The target is the ENTH domain of clathrin coat assembly protein AP180A from Saccharomyces cerevisiae: MTTYFKLVKGATKIKSAPPKQKYLDPILLGTSNEEDFYEIVKGLDSRINDTAWTIVYKSLLVVHLMIREGSKDVALRYYSRNLEFFDIENIRGSNGSASGDMRALDRYDNYLKVRCREFGKIKKDY

The starting design is a 63-residue minibinder: MTKDEIKLVLAGLDILEKDYKEVEKSAKKAKDKKAAKSILKALKEKMKDNRASMKKLKKELAQ

The two are predicted to dock like this:
């Protein structure tokens, strides 16, 4: 496991608080390096498949911040080719018994999936 | 929801609002006017929903 995997875990801790900048800033810088970005997305693959809604929600938040503030189009290109990231079946399978605000999570997940899918359909830089 | 949970959701909604405004600007500059019109229509509804959610949660947080 690399330093980026630890940073991703730190940004997606189960605590309800938003991710701290000390984790986010290095993640965002890491989007400029192909190997670092690969490690970041592998870490997020693990976190998005959690059953705790805060971990899943924060994973979506990190992806969104990479899209907005990371290297141009890096996250959009990646997730447009890896849309299954947004399926979040583990939390949905367990959610009927113990979860937070699933409506907010589902809405955010769907927005990001559509955002990435539309980018891939256009195949244009913004 | 707890106040911490509300703050977390609001953080996401704030970023969404910024994202919607940027997509709106890009769509207005697009060469394909038919595609732009469709995007702007869907975006208008999403922005309306986002602002309503933010208003509700900010009110709830103040209590």

The site is largely helical, mixing nonpolar and aromatic side chains with basic ones. Along the binder's first helix, L8 and V9 lie by the target's S16–P18 loop, W53 and Y57, while binder I15 and L16 cover a patch that includes target H64, L65, Y108 and Y111. Binder D19 and E22 meet target arginines, and S53, on the binder's second helix, hydrogen-bonds to target R107. All structures and outcomes here are computed, and only experiments could confirm them.

The first variant carries E5Y, and the modelled interface improves. The glutamate, early in the first helix, only grazes target S16, whereas tyrosine rests against both S16 and W53. Binder L8 also picks up target A17. An aromatic ring probably suits the neighbouring tryptophan better than a carboxylate does. E5Y is carried forward.

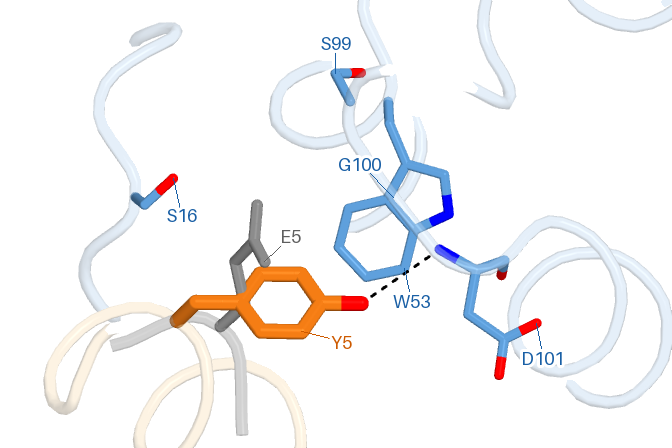
E5Y, with the old side chain in gray, the new one in orange, and target S16, W53 and S99–D101 in blue. Dashes in these pictures mark polar contacts in a single prediction; some don't hold up in repeat predictions, and the text doesn't count them.

D19Q ranks far worse than the best design so far. The aspartate, in the first helix, forms salt bridges with target R68 and R115 and hydrogen bonds with target H64 and Y111. With glutamine, the binder cannot be placed reliably. The amide can still hydrogen-bond, but it is neutral and sits on a longer side chain, which suggests that charge, reach or both matter here. D19 stays.

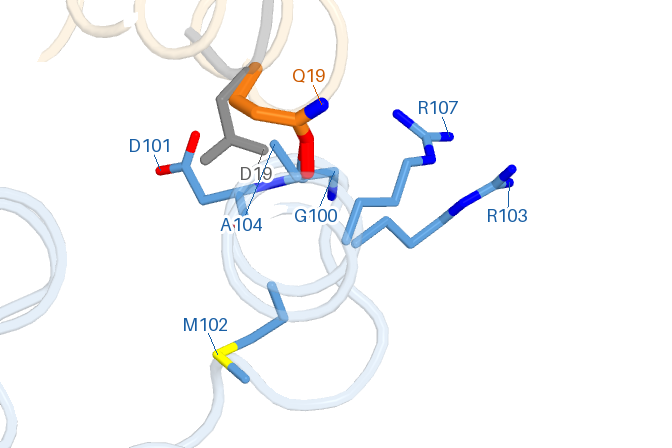
D19Q, with the old binder laid onto the new pose, near target G100–A104 and R107.

Together, V23W, S26E and A30S underperform in silico and are dropped. Valine hardly reaches target Y111, while tryptophan lies against target R115; binder positions 26 and 30 make no lasting contact before or after. Binder D19 loses its salt bridge to R115, a possible cost that cannot be assigned to any one mutation.

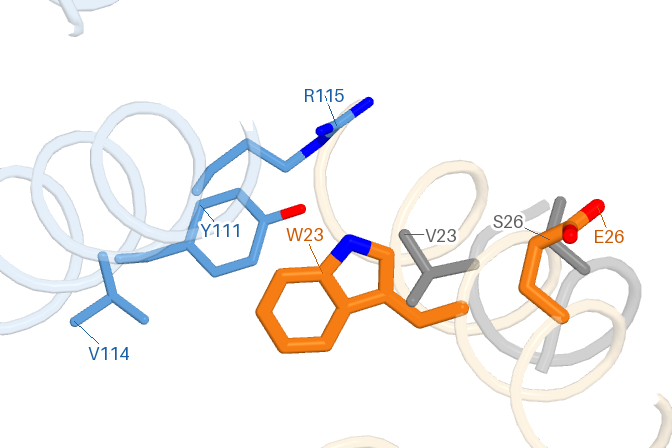
V23W and S26E, shown with target Y111, V114 and R115.

The combination of Y5G, L16M and D19L is predicted to diminish binding sharply, and is discarded. No dependable pose emerges, so only the old contacts offer clues. Glycine removes the ring beside target W53, methionine replaces a leucine seated among target H64, Y108 and Y111, and the new leucine cannot form the aspartate's salt bridges. Given D19Q, losing that acid might be enough by itself.

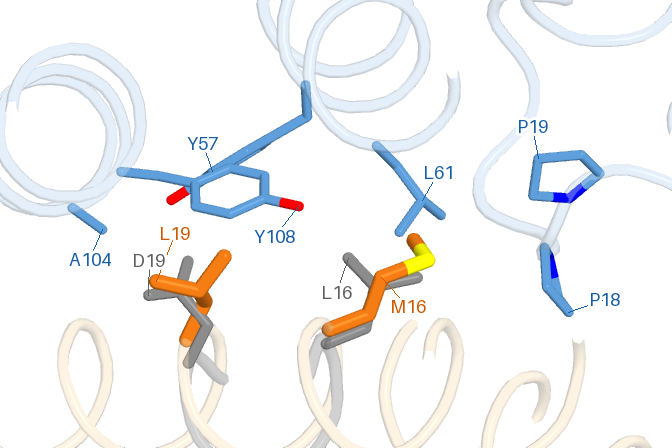
D19L and L16M, with the old binder laid onto the new pose, alongside target P18, P19, Y57, L61, A104 and Y108.

With L16F and Y20V, the modelled interface deteriorates slightly. Phenylalanine keeps the leucine's contacts with target Y108 and Y111 but loses H64, and valine still touches Y111 as the tyrosine did. Binder Y5 gains a backbone hydrogen bond to target S16, yet the salt bridge between binder D19 and target R68 disappears, perhaps outweighing the gains. Neither mutation is kept.

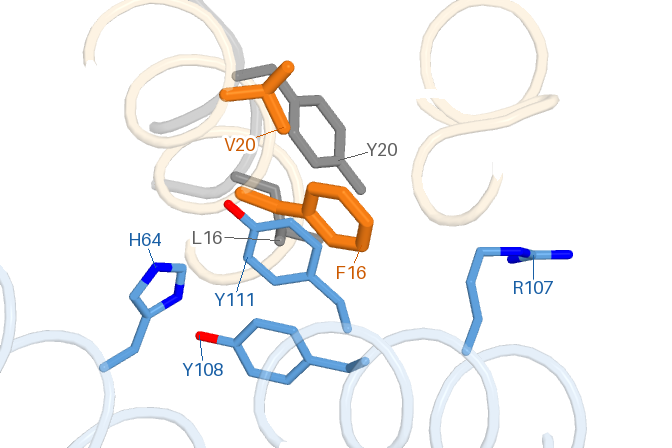
L16F and Y20V beside target H64, R107, Y108 and Y111.

D4S, near the start of the first helix, ranks worse. The aspartate skims the target's S16–P18 loop, while serine hydrogen-bonds to the S16 backbone and touches A17. Farther along, binder L16 loses target H64. The local contacts look better and do not explain the result; D4 remains.

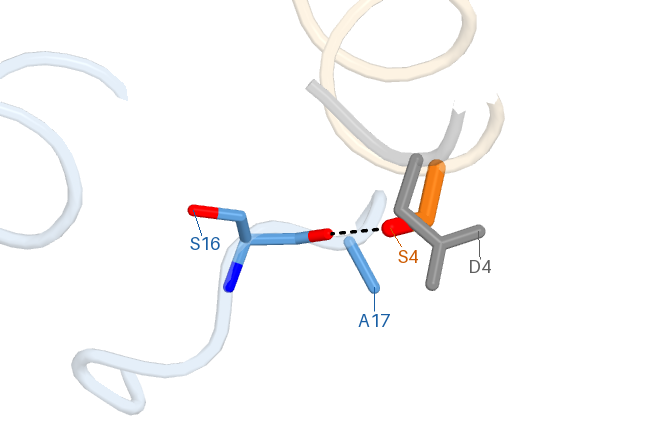
D4S next to target S16 and A17.

A variant pairing I15V with V23W outperforms the best design so far in silico. Valine, though smaller, holds the same contacts as isoleucine with target L61, H64 and L65. At binder position 23, a glancing contact with target Y111 becomes packing across Y111, V114 and R115. Either a better fit at 15 or wider coverage at 23 could be responsible, and both mutations go forward.

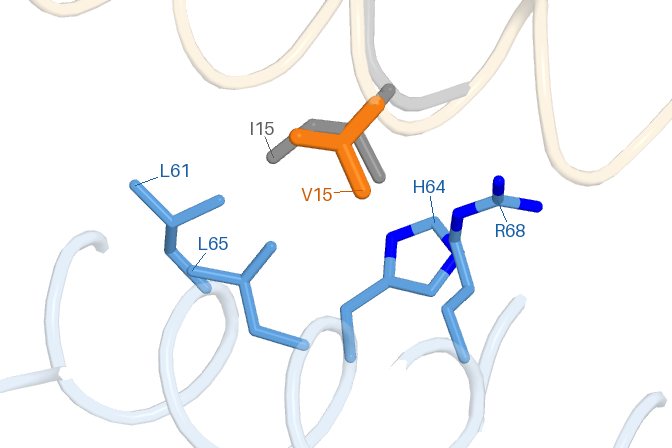
I15V among target L61, H64, L65 and R68.

A30D leaves the ranking essentially unchanged and is not adopted. The alanine, in a binder loop, just brushes target I122, and aspartate finds no steady partner. Elsewhere, binder Y5 gains contacts with target S99 and G100, while binder D19 loses its hydrogen bond to target H64. Position 30 seems too peripheral for the added charge to matter much.

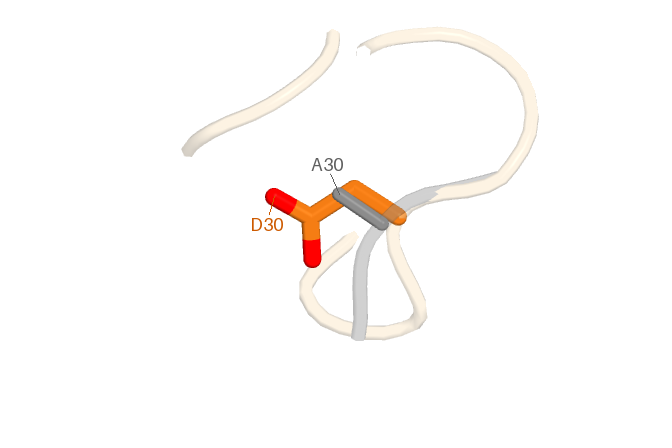
A30D, with the old binder laid onto the new pose and no target residue close enough to draw.

When D4S, V15Y and D19W are combined, the design ranks far worse and is set aside. Its placement is too uncertain to read new contacts from. Tyrosine may crowd the target L61, H64 and L65 patch that held valine, and tryptophan puts a bulky neutral ring where an acid paired with target arginines. D4S, beside target S16, has already underperformed alone, so all three are suspects.

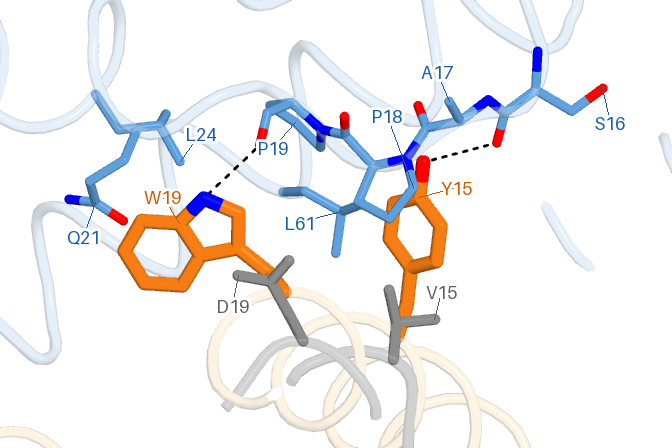
D19W and V15Y, with the old binder laid onto the new pose, near target S16–P19, Q21, L24 and L61.

W23I is predicted to boost binding and is retained. Tryptophan spans target Y111, V114 and R115, whereas isoleucine scarcely meets Y111, and binder D19 also stops packing against that tyrosine. The contacts do not account for the gain. The result does warn against crediting tryptophan for the earlier success of I15V with V23W.

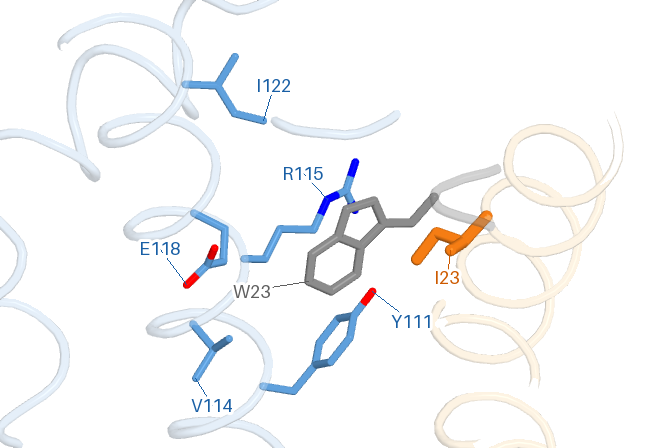
W23I, shown with target Y111, V114, R115, E118 and I122.

With Y20F, A30S and K46F, the modelled interface improves, and all three join the best design so far. Lysine 46, on the binder's second helix, has no stable partner, but phenylalanine there lies against target R107, N110, Y111 and V114. Binder position 20 trades packing on Y111 for a backbone hydrogen bond to it, and S30 stays clear of the target. Binder I23 and I39 also gain target R115 and E118, respectively. Closer engagement of the second helix is a plausible explanation, although this variant does not isolate K46F.

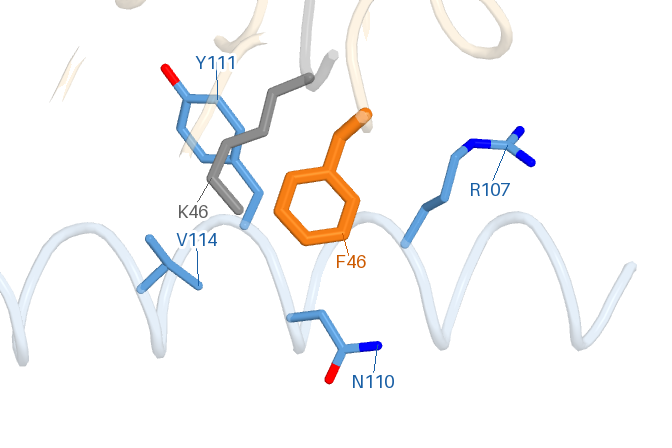
K46F, with the old binder laid onto the new pose, beside target R107, N110, Y111 and V114.

I23W with D32N performs about the same in silico, so neither is taken up. Tryptophan extends the isoleucine's contact with target R115 to Y111, V114 and E118. In the binder's loop, asparagine hydrogen-bonds to target D125, where aspartate had no partner. Binder F20, however, loses its backbone hydrogen bond to target Y111. Again, wider coverage from position 23 brings no evident advantage.

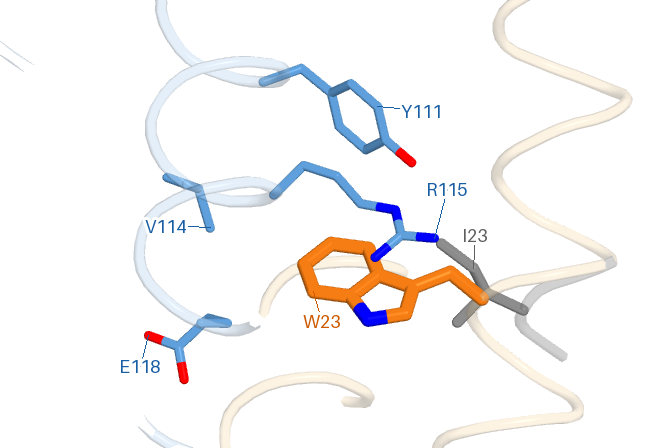
I23W against target Y111, V114, R115 and E118.

F46Y adds only a hydroxyl, and it is predicted to diminish binding. Tyrosine hydrogen-bonds to target N110 and still touches Y111, but gives up the phenylalanine's packing against R107, N110 and V114. Binder F20 also loses its hydrogen bond to target Y111. Accommodating the polar group may pull the ring from its broader seat. F46 is kept.

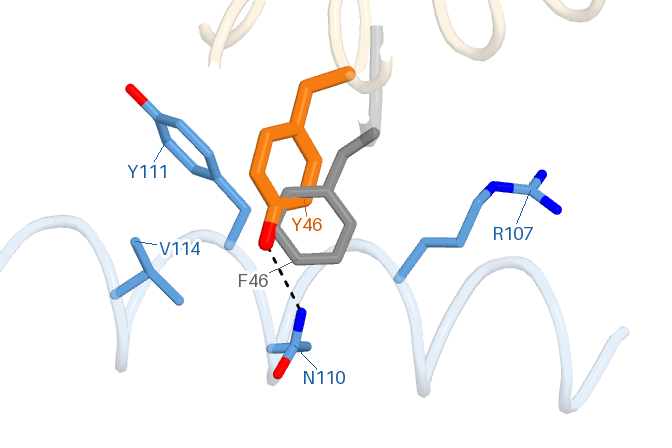
F46Y among target R107, N110, Y111 and V114.

L13S and S26E, both in the first helix, underperform in silico by a wide margin and are rejected. Position 13 only grazes target Y57 as either residue, and glutamate 26 gains a contact with target Y126. Binder Y5 loses its hydrogen bond to the target D101 backbone, and binder L8 loses target A17 and T54. Replacing leucine with serine could weaken the binder's own helical packing, but S26E also appears in an earlier variant that ranks worse, so the cause is unresolved.

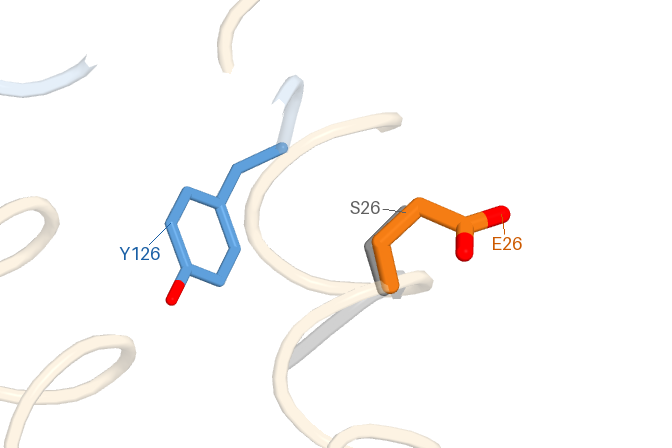
S26E beside target Y126.

L43F with F46T, on the second helix, ranks worse and is not carried forward. Phenylalanine 43 meets the same target residues as leucine: Y111, V114 and R115. Threonine 46 keeps target R107 and Y111 and hydrogen-bonds to N110, but no longer reaches V114. This echoes F46Y and suggests that a hydrogen bond is a poor exchange for nonpolar coverage here, though L43F may contribute.

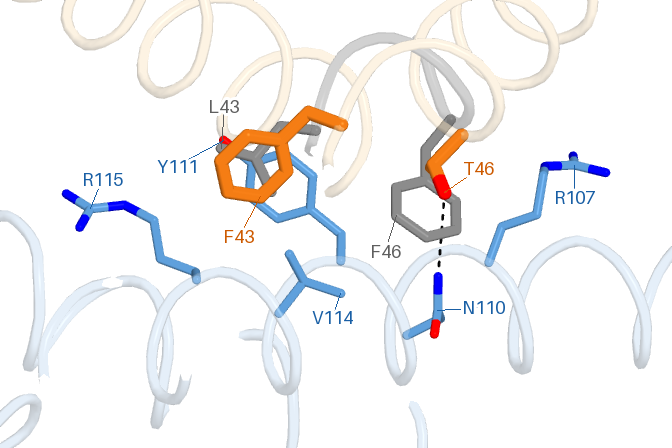
F46T and L43F with target R107, N110, Y111, V114 and R115.

The best design overall ranks far better than the start and differs from it by E5Y, I15V, Y20F, V23I, A30S and K46F: MTKDYIKLVLAGLDVLEKDFKEIEKSAKKSKDKKAAKSILKALKEFMKDNRASMKKLKKELAQ

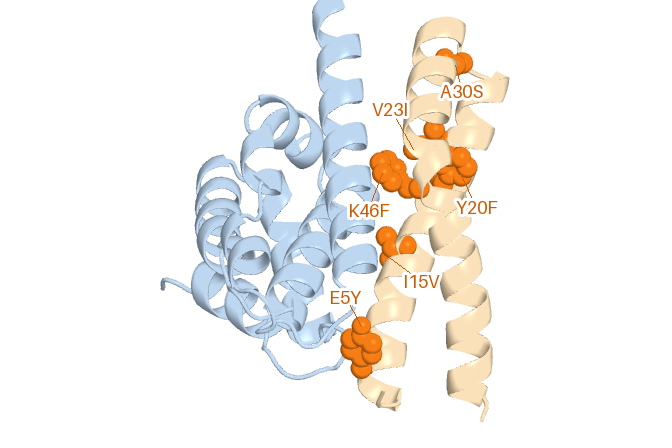
The whole final complex, with the target in pale blue, the binder in pale orange and side chains that differ from the start as orange spheres.

Against this target, the predictions favor an acidic anchor flanked by nonpolar packing. Binder D19 pairs with target R68 and R115, with binder E22 also meeting R68. Along the first helix, the preferred design has tyrosine at 5 beside target W53, and aliphatic side chains at 8, 9, 15 and 16 over the surface running from target Y57 through H64 to Y111. Isoleucine serves at least as well as tryptophan at binder position 23. On the second helix, L43 and F46 cover target Y111 and V114, with an unsubstituted aromatic ring favored at 46.

The predictions argue against replacing binder D19, since every variant that does so loses a reliable pose. They also disfavor serine at 4, hydroxyl-bearing side chains at 46, and L13S combined with S26E. An added contact or hydrogen bond is not enough by itself to improve predicted binding, so each should be weighed against what shifts elsewhere in the interface.